# Tracing a nanobody's interface with a Mycobacteroides glutaredoxin domain

The target was a glutaredoxin domain-containing protein from Mycobacteroides. Its binding site comprised one face of a helix, a neighboring strand and nearby loops.

Target sequence: MRNPFHRGASVHSLPAPDCYQGRQIPVVYVQPGYPECRQTLDAFAAAGADIEIVDLSADKDARHDLKTCGYQHLPVVNTGRRIWAGHQPSRIQEFAENILEERSAS

Starting nanobody: EVQLVESGGGVVQPGGSLRLSCAASGFSISNAFVYWYRQAAGIERELIASILNDDSTYYVDSVKGRFTISRDNSENTMYLQMNSLRAEDTGLYYCTAAELRRRGRSYVLGLFYWGQGTLVTVSS

Predicted structure:
Amino acid sequence: MRNPFHRGASVHSLPAPDCYQGRQIPVVYVQPGYPECRQTLDAFAAAGADIEIVDLSADKDARHDLKTCGYQHLPVVNTGRRIWAGHQPSRIQEFAENILEERSAS
Amino acid sequence: EVQLVESGGGVVQPGGSLRLSCAASGFSISNAFVYWYRQAAGIERELIASILNDDSTYYVDSVKGRFTISRDNSENTMYLQMNSLRAEDTGLYYCTAAELRRRGRSYVLGLFYWGQGTLVTVSS
């Protein structure tokens, strides 16, 4: 469950990602018909990363949150440590490498 | 319990066609993202096509217009139709799927299943 008040009472903050199976996973905000959204979803899948997908065509509250935070380019990805807009394969690769390091260290 | 089994590979001449199949058991492909990858000798596995749970498709430029990904939800089977084959299409072809699980208003995409691969050789 997202907590919009995690970072104080700022209207311009996106909620922190929820936990899934005991770990925080990226939230990827998407809308149908946007090629960069598809590229980002496919890249996370190729990396073997669990993600949460928020479909903006079906979630008006999330769409409002993104606009209020000033994001105008999709997808928006929130990993908890980083937030970015657009398809950014280098950031997805960096995230995937950090997951592998965490799994090896455990 | 969960399996993906590819078939339909073989030897074909340049310009020829093959239809690869990927039969799934243990989960429904209607609620999954499905991908085809290929791997030529000595190089890393390459994503070539995908189909999402809403049947929208994507292809990399090198296969666009020649390959068609599809699925038959009633047979729980996905396909890759390959036309106008070229020597550079030679390789081991894998299907894979990532199952969607609903979580409130959102979905979680995880648990990535892989098939064993089917060999395609394009030679004159």

Numbering is sequential along each chain and follows no antibody scheme. The nanobody's first two binding loops, CDR1 and CDR2, met the target helix around R38 and D42, while CDR3 ran along the target strand from I51 to I53. All structures and binding effects here were computed rather than measured, and may be mistaken.

Each mutant was made from the running best and compared with it. Residues belong to the nanobody unless marked as the target's.

## 1. S50G

S50 in CDR2 hydrogen-bonded to target R38. With glycine there, the nanobody was predicted to bind far worse, and the mutation was dropped. No reliable pose emerged, but losing the hydroxyl and loosening the backbone were both plausible causes.

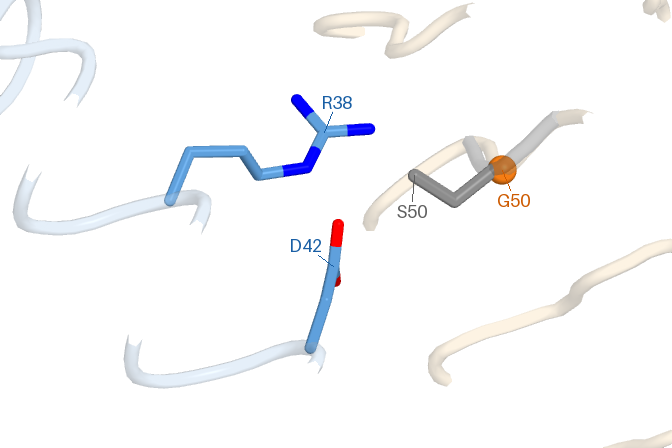
S50G laid onto the earlier pose near target R38 and D42, with the old side chain gray, the new residue orange and target residues blue. Here and below, any dashes link polar atoms that lie close in one sampled model; a bond that most other predictions lack is treated as absent in the text.

## 2. S56D and R101P

S56 in CDR2 hydrogen-bonded to target R38, and R101 in CDR3 to target Y20. The pair scored below the running best and was discarded. Its placement was uncertain; proline may have distorted CDR3, but neither mutation was tested alone.

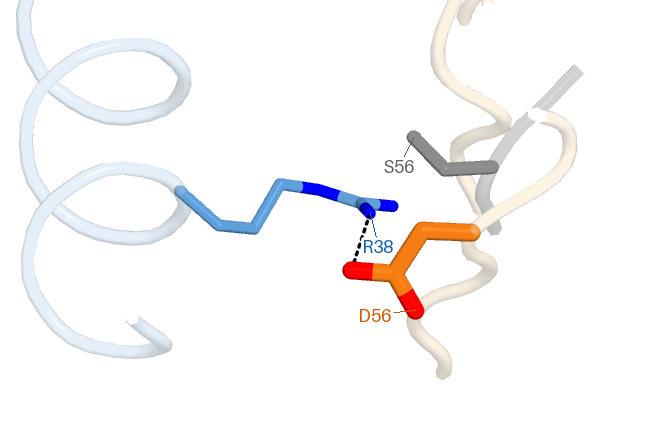
S56D beside target R38.

## 3. F112M

F112 in CDR3 rested against target A45. Methionine made binding more likely, by the model, and was carried forward. It kept that contact, while neighboring L111 gained packing against target G48 and A49. Removing the bulky ring may have let the loop settle against the end of the helix.

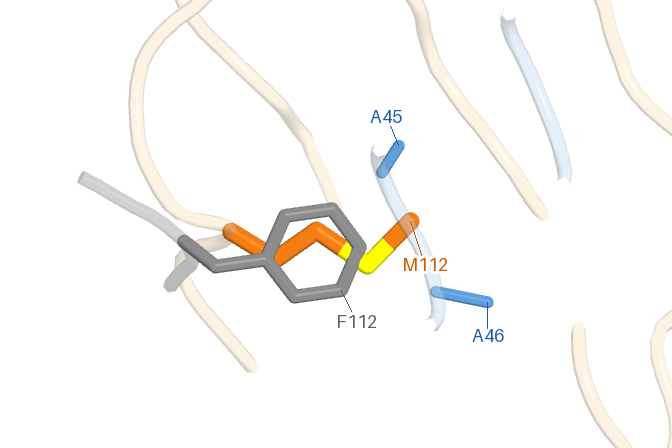
F112M beside target A45 and A46.

## 4. F33I and S106F

F33 in CDR1 lay against target L41 and I53, while S106 in CDR3 hydrogen-bonded to target E52 and touched target V54. This mutant scored far below the running best and was set aside. It had no dependable pose, though the changes could have cost both hydrophobic packing and a polar contact.

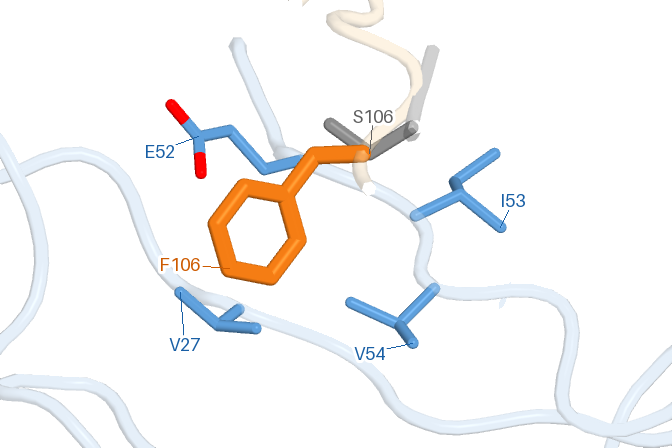
S106F among target V27, E52, I53 and V54.

## 5. V108I

V108 in CDR3 contacted target Y20 and I25. The isoleucine mutant was predicted to bind better and became the running best. I108 packed against target Y20 and E52, suggesting that a slightly larger branched side chain fitted this surface more closely.

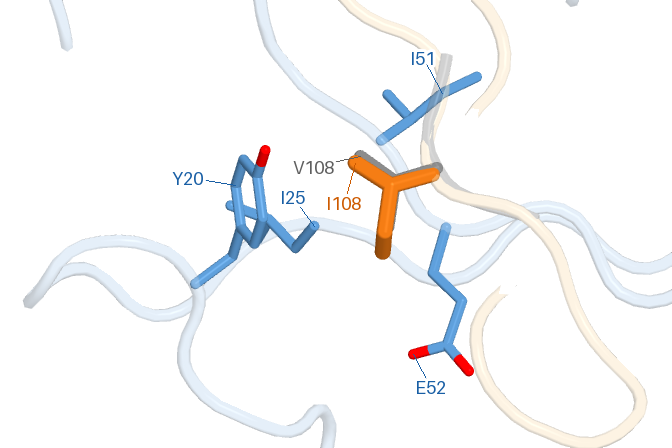
V108I among target Y20, I25, I51 and E52.

## 6. S50N and Y58E

Both CDR2 residues met target R38, S50 through a hydrogen bond and Y58 through packing. By the model, the double mutant was less likely to bind, so it was not kept.

N50 hydrogen-bonded to target R38 and D42. E58 formed a salt bridge with target R38 but also sat near the negative target D42. That repulsion may have outweighed the new bonds, since a charge feels all its neighbors.

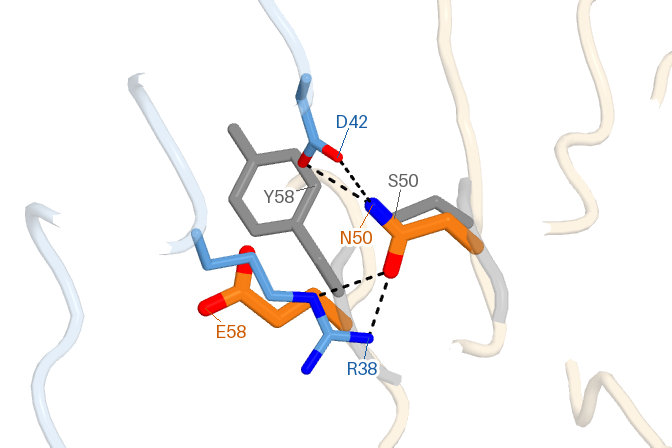
S50N and Y58E beside target R38 and D42.

## 7. L111A

L111 in CDR3 leaned on target G48. Alanine scored above the running best and was retained. It preserved that packing, and its backbone hydrogen-bonded to target D50. M112 gained a backbone bond to target A45 and L109 reached target L41, although S106 lost target V54. The smaller side chain probably let the main chain approach more closely.

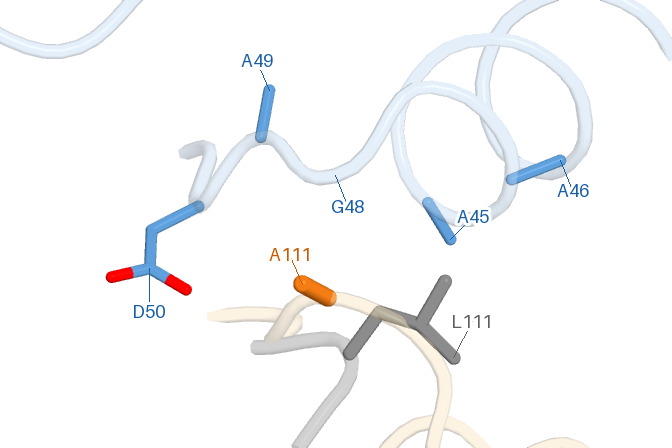
L111A near target A45, G48, A49 and D50.

## 8. S50Q and A111I

By now S50 only grazed target R38 and D42, while A111 touched target G48 and bonded to target D50. Predicted binding was far worse, and neither mutation stayed. Crowding at either position was possible, but there was no trustworthy pose to inspect.

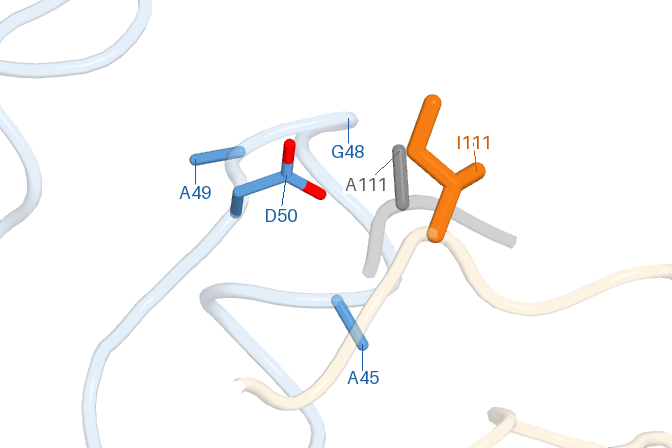
A111I near target A45, G48, A49 and D50.

## 9. S56L

S56 hydrogen-bonded to target R38. Leucine scored about level with the running best, which kept its serine. L56 made no consistent target contact, suggesting that the serine's bonds contributed little overall, as can happen when water competes for the same partners.

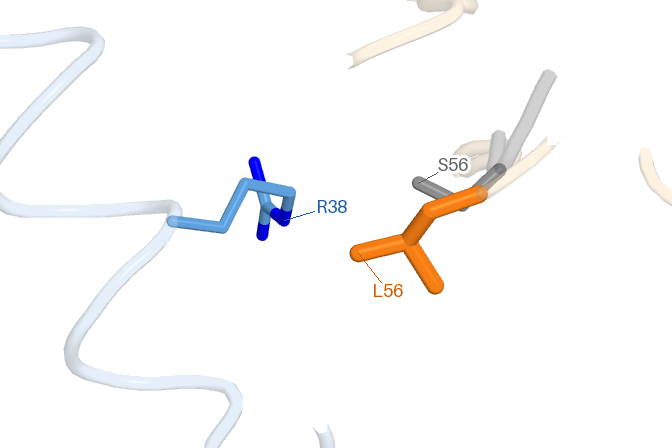
S56L beside target R38.

## 10. R101T and S106G

R101 only brushed target Y20, whereas S106 packed against and hydrogen-bonded to target E52. The mutant was predicted to bind worse and was dropped. T101 had no lasting contact and G106 merely skimmed target I53, although R103 gained packing against target Y20. Losing the serine's contacts was a plausible cost, but could not be separated from R101T.

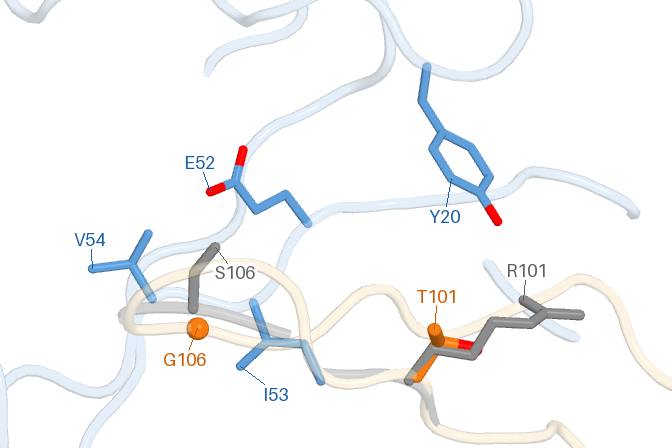
S106G and R101T near target Y20, E52, I53 and V54.

## 11. Y35K and R103W

Y35 in CDR1 packed against and hydrogen-bonded to target D42. R103 in CDR3 bonded to the backbone of target C19 and formed a salt bridge with target E52. Replacing both made binding far less likely, by the model, and the running best stood.

K35 formed a salt bridge with target D42, and W103 spread across target D18, C19, Y20 and E52. These contacts apparently did not repay the loss of the original polar bonds, perhaps partly because stripping water from lysine is costly.

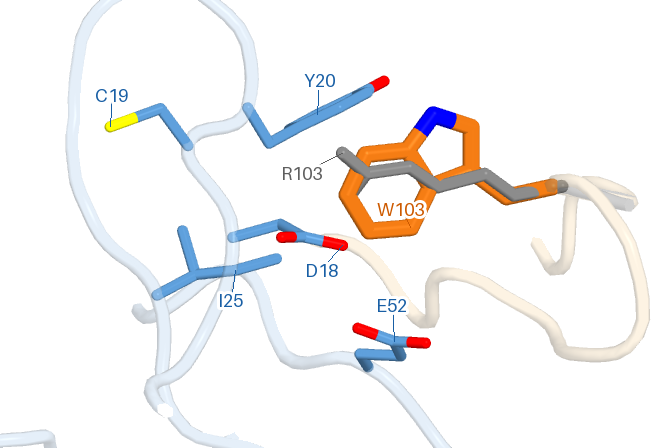
R103W among target D18, C19, Y20 and E52.

## 12. R103N and A111Q

R103 linked target C19 and E52, while A111 met target G48 and D50. The pair scored below the running best and went no further. N103 scarcely reached target E52, and Q111 only grazed target D50. L109 also lost target L41, and M112 its backbone bond to target A45. Asparagine may have been too short, glutamine too bulky, or both.

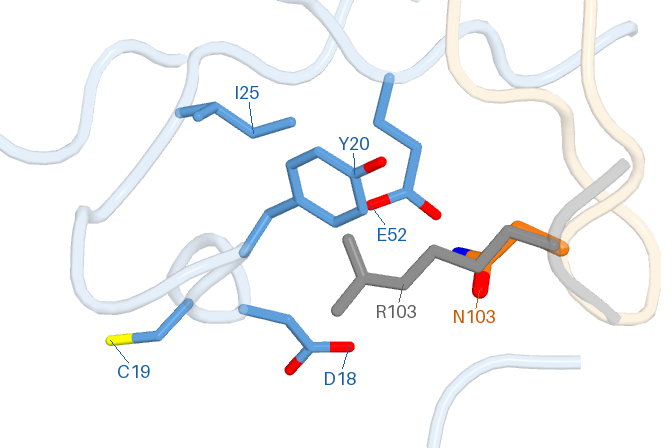
R103N among target D18, C19, Y20 and E52.

## 13. L100I and L109M

In CDR3, L100 lightly touched target I53. L109 packed against target L41, I51 and I53 and shared a backbone bond with target I51. The mutant was predicted to bind far worse and was rejected.

I100 made no stable contact. M109 kept the strand contacts but traded target L41 for A45, while A111 lost its bond to target D50 and M112 its packing against target A46. Together, these conservative changes may have shifted the loop.

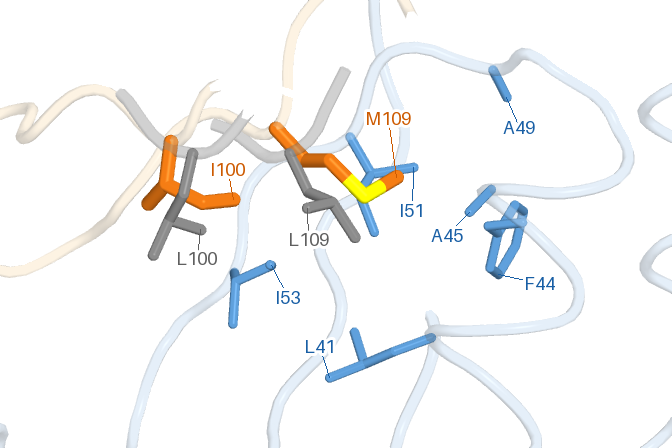
L109M and L100I near target L41, A45, I51 and I53.

## 14. Y107N

Y107 in CDR3 shared a backbone hydrogen bond with target I53. Asparagine was about as likely to bind, by the model, and was not adopted. The bond survived, and I108 gained contact with target I25. The side chain probably mattered little because the main chain made the contact.

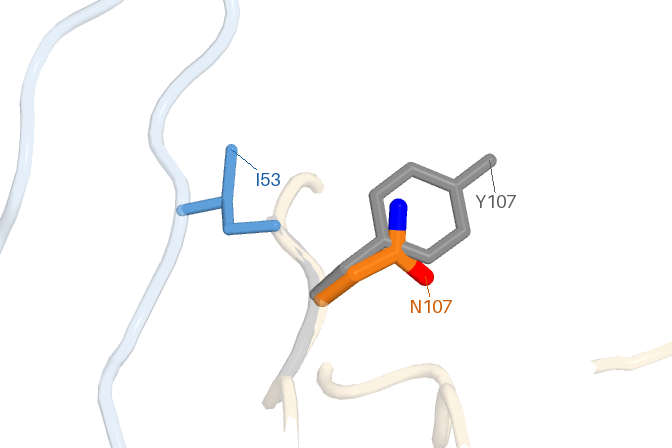
Y107N beside target I53.

## 15. R105N

R105 in CDR3 formed a salt bridge with target D59. Predicted binding was essentially unchanged with asparagine, so arginine stayed. N105 found no steady partner, implying that this bridge added little.

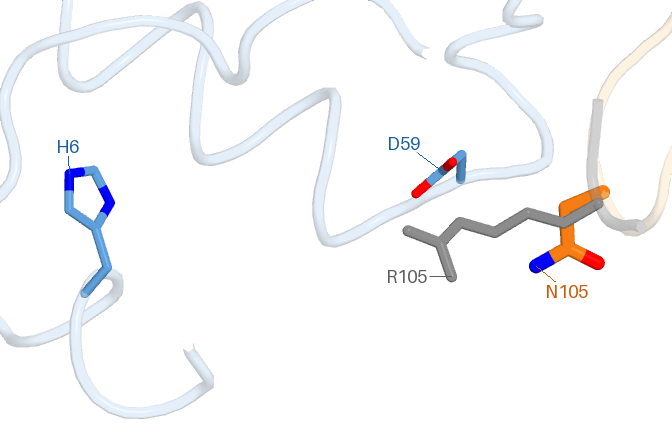
R105N near target H6 and D59.

## 16. I108Y

I108 sat against target Y20 and E52. Tyrosine scored far below the running best and was discarded. Y108 retained only target E52, R103 lost its bond to target C19, and L109 left target L41, despite some new packing by R103 and S106. A space that favored isoleucine over valine seemed unable to accommodate the large ring.

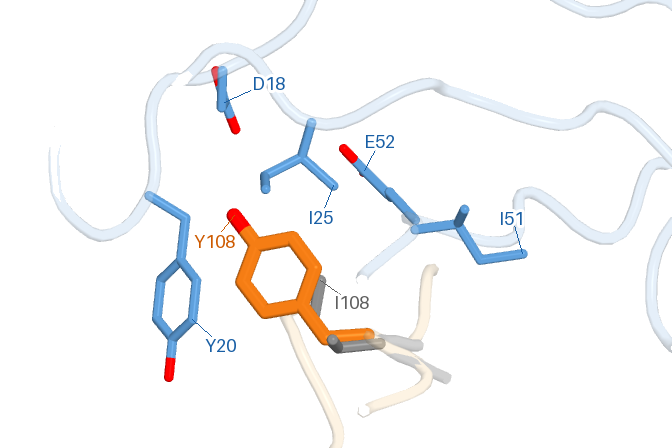
I108Y among target Y20, I25, I51 and E52.

## 17. S50Q and S106Q

S50 made glancing contact with target R38 and D42, and S106 hydrogen-bonded to target E52. The model rated this mutant far less likely to bind, leaving the running best unchanged. It could not be placed reliably, so contacts offered no explanation; either glutamine may have been too long.

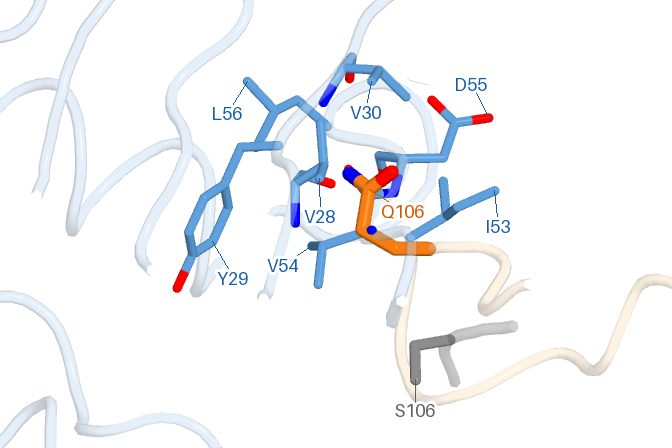
S106Q laid onto the earlier pose, near target Y29, I53, V54 and D55.

## 18. L52D and M112P

L52 in CDR2 lay against target R38. M112 touched target A45 and A46, with a backbone bond to the former. This pair was predicted to bind better and became the running best.

D52 kept the packing and added a salt bridge with target R38. P112, lacking a backbone NH, gave up the hydrogen bond but packed against target A45 and G48. Y35, L47 and S50 gained helix contacts, while L109 lost target L41 and A111 lost target G48. Charge pairing, a stiffer loop or both could explain the gain.

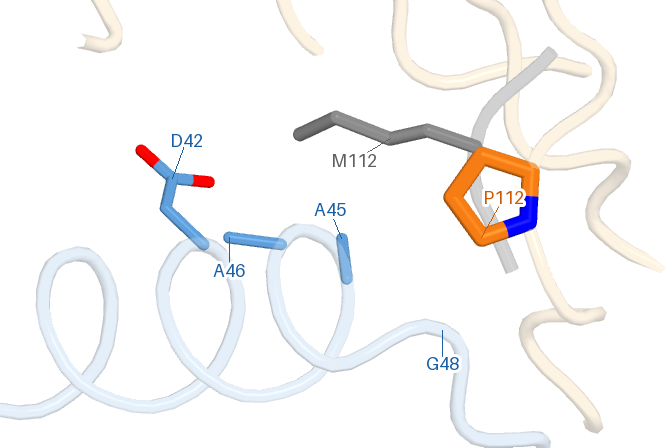
M112P near target D42, A45, A46 and G48.

## The overall best design

The best design carried L52D, V108I, L111A and F112P, the last by way of methionine. It was predicted to bind far better than the start, with a confidently modelled interface.

Final nanobody: EVQLVESGGGVVQPGGSLRLSCAASGFSISNAFVYWYRQAAGIERELIASIDNDDSTYYVDSVKGRFTISRDNSENTMYLQMNSLRAEDTGLYYCTAAELRRRGRSYILGAPYWGQGTLVTVSS

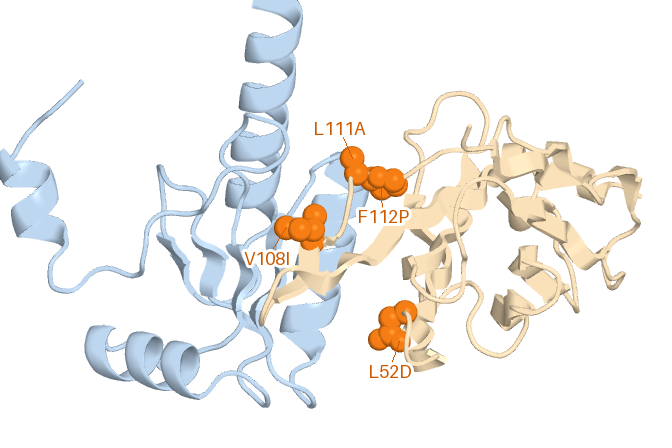
The final complex, with the target pale blue, the nanobody pale orange and side chains that differ from the start as orange spheres.

## What this target wants from a binder

Along the target strand, the predictions favored CDR3 backbone pairing through positions 107 and 109, with isoleucine at 108 and small alanine at 111. At 112 they favored methionine over phenylalanine, and then proline when accompanied by D52. Facing target R38, they favored serine at 50 and, in that same pair, aspartate at 52.

The best model also retained aromatic F33 and Y35 against the helix, long, positive R103, small, polar S106 and hydrophobic L109, although these were only tested in double mutants. Positions 56, 105 and 107 each tolerated a single substitution.

The predictions disfavored glycine at 50 and tyrosine at 108. Less directly, they argued against larger side chains at 50, 106 and 111, and against a negative charge close to target D42.